Design review of a minibinder against methylmalonyl-CoA epimerase

The target was methylmalonyl-CoA epimerase, with this sequence: MFGPFTKLTLAVAAGTAAFFAATSGNAAEGIFRDLSPDRRDLSDLRWDKRPVLVFAPSGDSADYARQIALFEAAEAGLAERDIVVLSDVSPDRPGMLRQGFSPAGLKIVLVGKDGGVKLEQDRILRPAELFATIDAMPMRRREMSE

The binder started from this sequence: SMREKLIKLHIKVIKYILGMSKEEQRENADEILEFEKLLYKFVAELERRGYTDPLVKELKKKRKELMSSKLKEVFEEVYGNS

Structure prediction before any mutation:
Amino acid sequence: MFGPFTKLTLAVAAGTAAFFAATSGNAAEGIFRDLSPDRRDLSDLRWDKRPVLVFAPSGDSADYARQIALFEAAEAGLAERDIVVLSDVSPDRPGMLRQGFSPAGLKIVLVGKDGGVKLEQDRILRPAELFATIDAMPMRRREMSE
Amino acid sequence: SMREKLIKLHIKVIKYILGMSKEEQRENADEILEFEKLLYKFVAELERRGYTDPLVKELKKKRKELMSSKLKEVFEEVYGNS
């Protein structure tokens, strides 16, 4: 016997599935995105995504290209962990997030689903290190057992 | 319309969760989190389809209210270091 709250959430699940049926199964959003200089915070992503912020001095930076190539090669692992990669390669228009982290060159920041900064480094972040950090988190372990 | 009914259903669930005590929210945290994931996707799809009517605006406002409420504290307690 389902309680009142469970009945409501089951109705939401059913209705949402029907609503999405007309959209060709919009299962995944693109995970490589620009970090808009107008973005004030990451609160719209809280509890849904793990943002990985990539700050670089330009889009032509060799370190930026290397970092993105590593992430692109590991795209399935990024998607599995609800990662979105947000790139800011335009220091001439510094937004609030860039100003807050004050990158001198390349800077990589992992933000958890709880909104906390989990990694912040000025060197290439390899997917294996990124995944090991995330896979040790309690919510990620719960996700893997579902 | 069925879209409007679905939006109202989501709002009803948000109000139900907001009315729970912190203890009730802790007891139902996994189910609330699954609902929140569906809510995120639903709002994103409404935006993608270009819906901007007052009911959509109300839903987005209620989602913001939910995510800044005591539920935030409950999720931090249950799912911290996430």

All structures and binding effects described here were predicted by computation, and none was measured.

The first candidate, E31D, was predicted to bind the target less tightly than its parent, the starting design. In the binder's second helix, E31 had rested against target F5 and T6 and hydrogen bonded to T6 and T9. Aspartate keeps the charge but is one methylene shorter, so it may have fallen short of the threonine hydroxyls. The candidate could not be placed reliably on the target, and the parent was kept.

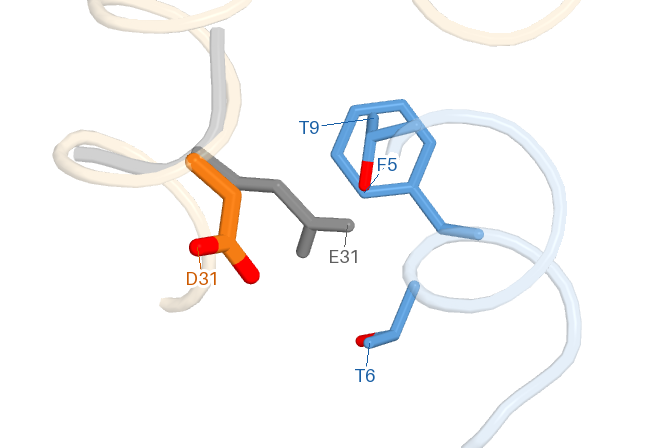
E31D beside target F5, T6 and T9, with the old side chain gray, the new one orange and target residues blue. These views use one predicted model apiece and draw its polar contacts as dashes; the description keeps to bonds found in a majority of the models.

Y16V+K41Y+S82K amounted to a predicted downgrade and was dropped. In the parent, binder Y16 lay against target F5 and L8, binder K41 met target F20, and the binder's terminal S82 touched target M139 while its backbone hydrogen bonded to target R50. Valine plausibly covered less hydrophobic surface than the ring it replaced, but no dependable complex emerged and no single mutation could be blamed.

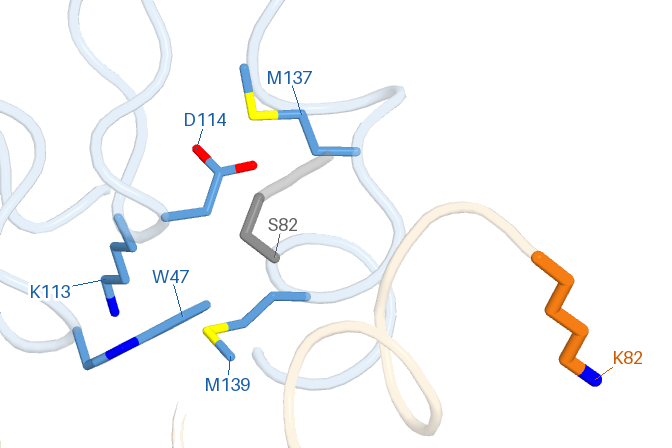
S82K, laid onto the parent's pose, near target W47, K113, D114, M137 and M139.

For D30Q, the computed verdict was an impaired binder, so the parent stayed. Binder D30, in the second helix, had formed a salt bridge with target R142. Glutamine can hydrogen bond but carries no charge to pair with arginine, a likely reason for the decline, although its own contacts remained uncertain.

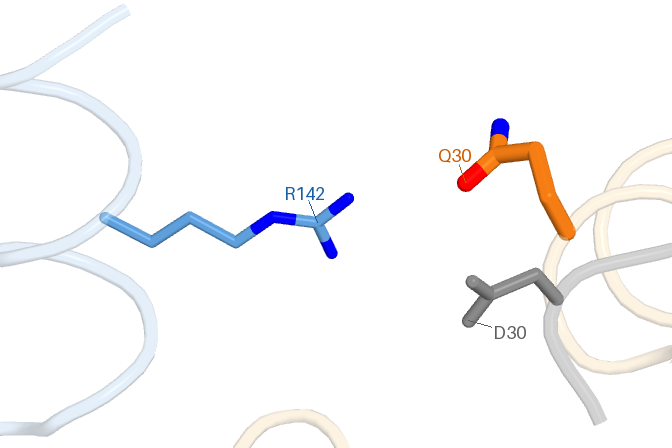
D30Q shown with target R142.

The E45A candidate was expected to bind more weakly than the parent and was set aside. Farther along the second helix, binder E45 had leaned on target F19 and F20 and hydrogen bonded to target N26. No trustworthy placement was found, but alanine presumably gave up both the polar group and the methylenes that reached the rings.

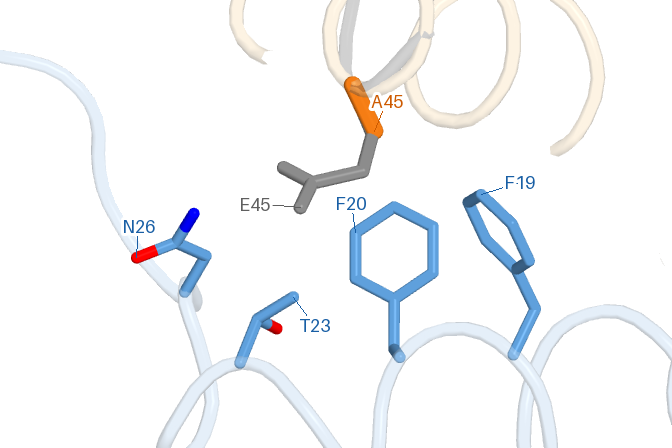
E45A, overlaid on the parent's pose, with target F19, F20, T23 and N26.

F75V counted as a downgrade to modelled binding and was not kept. Binder F75, in the fourth helix, had sat against target W47. A short, branched valine offers an indole much less surface than a phenyl ring does, which may explain the result, though the candidate's binding geometry was unresolved.

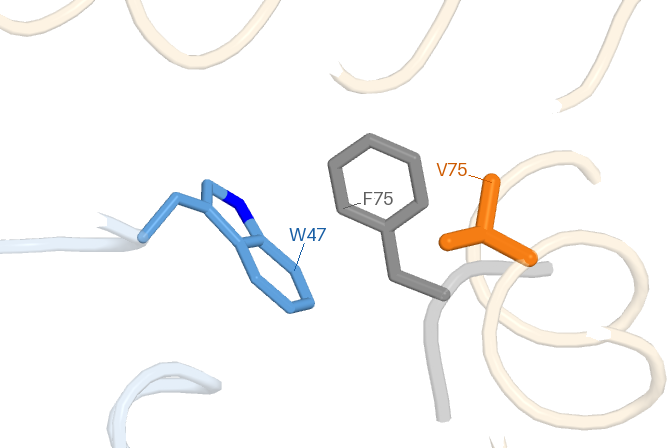
F75V shown with target W47.

For R3K+Y16F+F42L, the prediction was again an impaired binder, leaving the parent unchanged. Binder R3 and F42 had both contacted target F19, while binder Y16 covered target F5 and L8. Each substitution was fairly conservative, yet together they trimmed side chains toward both ends of this hydrophobic target helix. The model was too uncertain to show which loss mattered.

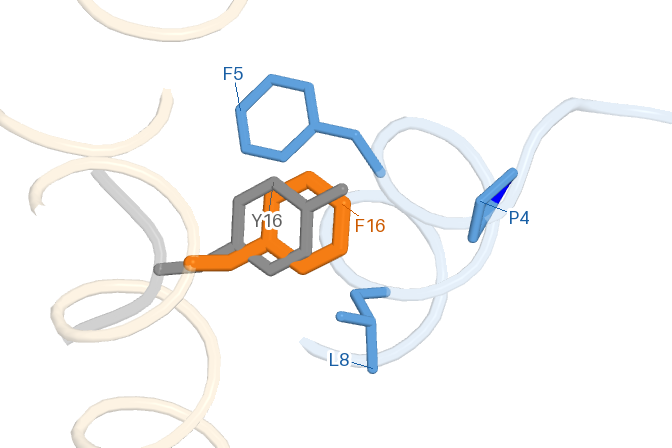
Y16F beside target P4, F5 and L8.

The N81P candidate was predicted to bind far more tightly than the parent and replaced it. In the binder's C-terminal loop, N81 had touched target P138 and hydrogen bonded to target K118 and, through its backbone, D114. Proline instead nestled against target M137 and P138 and made a backbone-to-backbone hydrogen bond with M139. Elsewhere, binder Y40 gained contact with target R46 and W47, and binder K41 with target D48, while binder L33 left target M139. Proline restricts the backbone and presents a nonpolar ring, so it may have held the tail in a shape suited to this patch.

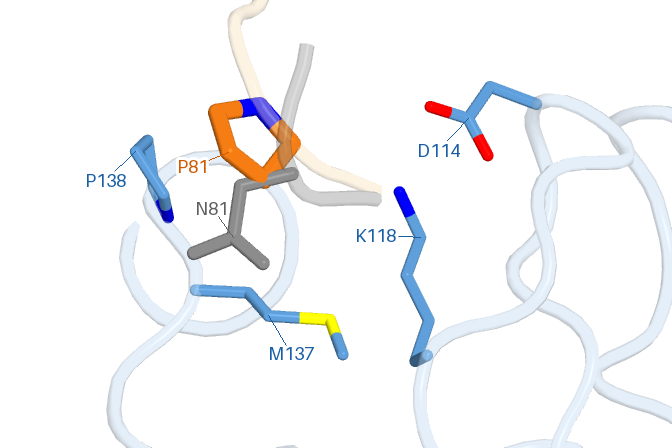
N81P among target D114, K118, M137 and P138.

Y79F was an upgrade to predicted binding and was carried forward alongside N81P. In the binder's fourth helix, the new ring kept the old contacts with target M139 and R142, and the residue's backbone now hydrogen bonded to that of M139. Binder S82 traded its packing against target K113 and D114 for a hydrogen bond to the D114 backbone. The tyrosine hydroxyl was apparently dispensable, and removing it may have let the ring settle more comfortably beside the methionine.

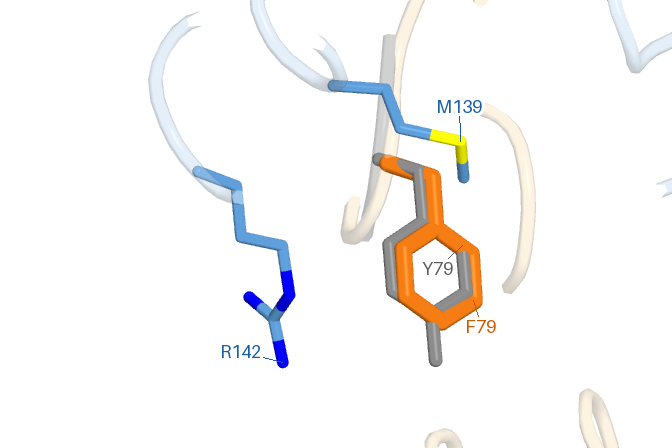
Y79F beside target M139 and R142.

For N28R, the computed verdict was a roughly equivalent binder, and the parent was retained. Both side chains touched target F5 from the binder's second helix. Contacts shifted elsewhere, with binder V13 reaching target F5 and binder K41 leaving target D48, among other changes. The added charge found no salt bridge, and the gains and losses seemed to cancel.

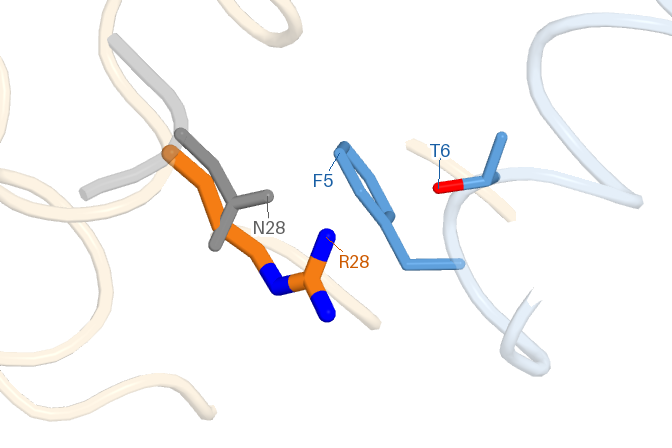
N28R beside target F5 and T6.

The H10K+N28W+F75I candidate was predicted to bind far less tightly than the parent and was discarded. Binder H10, N28 and F75 had contacted target V12, F5 and W47, respectively, and their replacements could not be located with confidence. Losing the aromatic partner of W47 echoed F75V, but the new lysine or the bulky tryptophan could also have contributed.

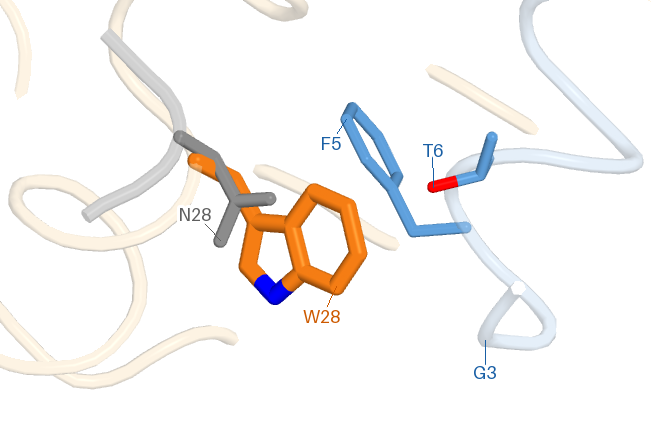
N28W near target G3, F5 and T6.

H10Y+Y40N+R49Q came out as a predicted upgrade and became the parent. In the binder's first helix, Y10 kept the histidine's contact with target V12 and added a hydrogen bond to target T16, probably helped by its longer reach. Binder Y40 had pressed against target S43, R46 and W47 and hydrogen bonded to R46, whereas N40 only grazed S43, D44 and R46. Binder E36 gained a salt bridge with target R46, perhaps because the smaller neighbour left room. Binder Q49 merely brushed target F19 and T23, giving up the arginine's hydrogen bonds to both. The benefit belonged to the set, since none of these mutations was tried alone.

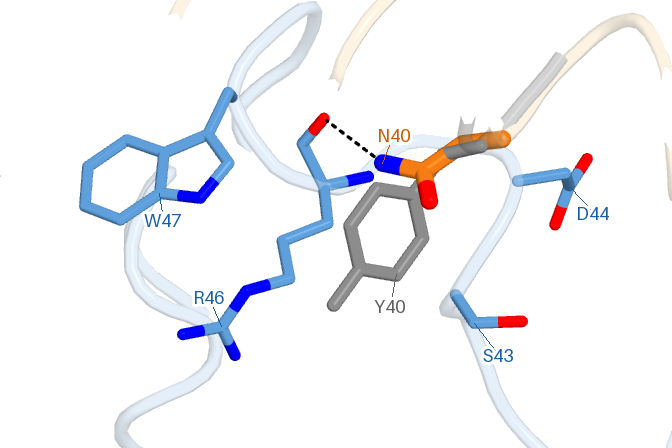
Y40N with target S43, D44, R46 and W47.

For K8R+V13A+K70P, the modelled verdict was an impaired binder, and it went no further. Binder positions 8 and 70 had no lasting contact with the target before or after. Binder A13 still touched target L8, as valine had, but binder L9 lost target V12 and binder Y16 lost target L8, while binder F35 gained target T9. Alanine may have loosened the packing along the first helix, or proline may have disturbed the fourth.

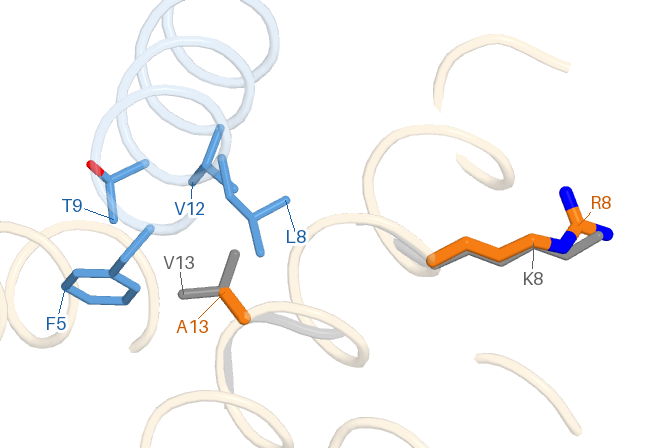
V13A and K8R with target F5, L8, T9 and V12.

The F79L candidate was expected to bind less tightly than the parent, so phenylalanine stayed. Leucine contacted target W47 in place of M139 and R142. Hydrophobicity alone seemed insufficient here: tyrosine and phenylalanine had both spanned the methionine and arginine, suggesting that a flat ring fitted that surface better than a branched chain.

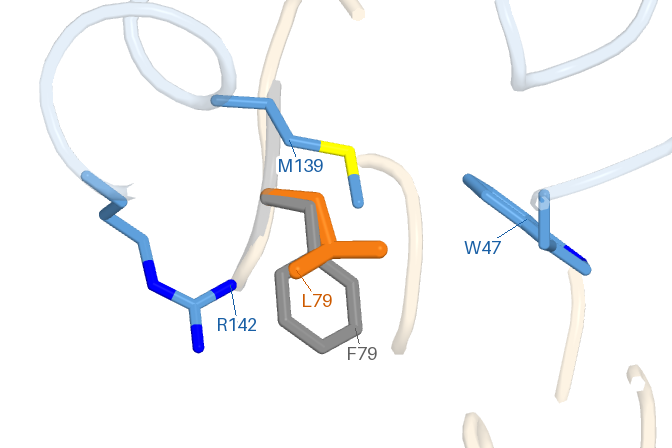
F79L among target W47, M139 and R142.

M20N+K41R+F42Y was a downgrade to computed binding and was rejected. In a binder loop, M20 had touched target F5, which the polar asparagine no longer held. Binder K41 had formed a salt bridge with target D48, whereas arginine lay against target F20, so conserving the charge did not conserve the pairing. Binder Y42 kept the contact with target F19, but binder L6 lost it, and binder Y16 lost target L8. Any of these losses could have contributed.

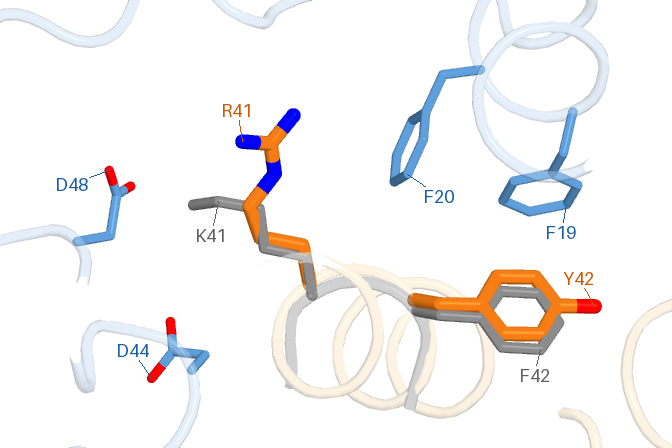
K41R and F42Y with target F19, F20, D44 and D48.

For M2F, the prediction was an essentially equivalent binder, and the mutation was not adopted. At the start of the first helix, binder M2 had made no persistent target contact, while phenylalanine reached target G15, A18 and F19. The contacts did not explain why this extra hydrophobic coverage brought no clear benefit.

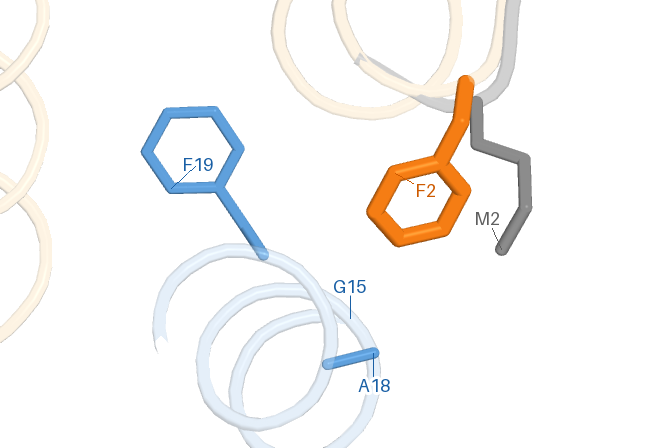
M2F beside target G15, A18 and F19.

The I17K+I32T+L46F candidate was predicted to bind much more weakly than the parent and was abandoned. Binder I17 and I32 had met target F5 from the first and second helices, and neither replacement kept a steady hold on the target. Binder Y16 also lost target L8, and binder E31 lost its hydrogen bond to target T6. Binder F46 made fuller contact with target F19 than leucine had, but this and other gains did not compensate. Making the surroundings of F5 more polar was a plausible cause, though it was not tested separately.

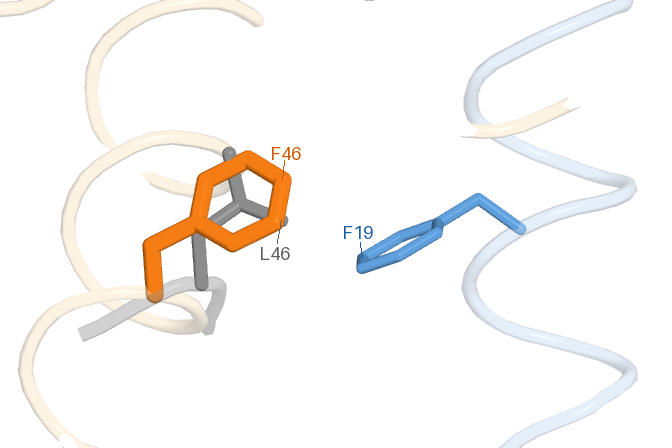
L46F shown with target F19.

M20I+N40H+Q49N registered as a predicted downgrade, and the parent stood. Isoleucine at binder position 20 lost target F5 despite being hydrophobic, which, together with the earlier asparagine, suggested that the contact depended on methionine's reach. Binder H40 settled against target R46 while the salt bridge from binder E36 to that arginine disappeared, consistent with a ring at position 40 crowding the pair. Binder N49 only skimmed target T23, and binder Y16 again lost target L8. The individual effects could not be separated.

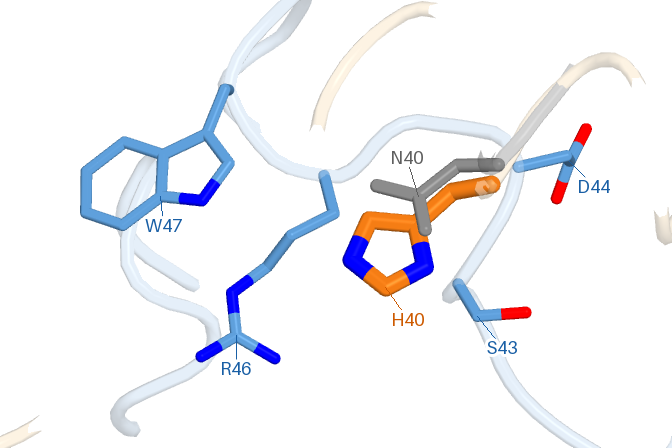
N40H with target S43, D44, R46 and W47.

The best design overall carried H10Y+Y40N+R49Q+Y79F+N81P. It was predicted to bind far better than the starting design, and its interface was modelled with confidence. Its sequence was: SMREKLIKLYIKVIKYILGMSKEEQRENADEILEFEKLLNKFVAELERQGYTDPLVKELKKKRKELMSSKLKEVFEEVFGPS

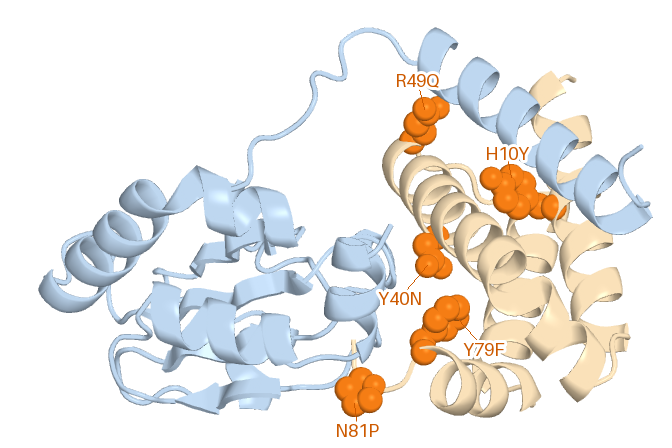
The whole final complex, with the target pale blue, the binder pale orange and side chains that differ from the start as orange spheres.

Taken together, the predictions favored broad, mostly hydrophobic coverage of the target helix from F5 to F20. Binder Y16, I17, M20 and I32 surrounded target F5, binder V13 and Y16 covered target L8, and binder L6 and F42 met target F19. Full-length glutamates were preferred at binder 31, beside target T6, and at binder 45, against target F19 and F20. Tyrosine at binder 10 added a hydrogen bond to target T16, though it was tested only in combination.

Across the rest of the site, they favored phenylalanine at binder 75 against target W47, phenylalanine at binder 79 against target M139 and R142, and above all proline at binder 81 beside target P138. The best design also paired binder D30, E36 and K41 with target R142, R46 and D48, respectively, with a small polar residue at binder 40. Of these charges, only D30 was tested alone.

The predictions argued against shortening the glutamates at binder 31 and 45, neutralizing binder D30, or replacing the rings at binder 75 and 79 with aliphatic side chains. Less directly, they discouraged polar substitutes for the hydrophobic residues around target F5 and changes that pulled binder Y16 away from target L8. Extra bulk at binder 2 or 28 brought no predicted advantage.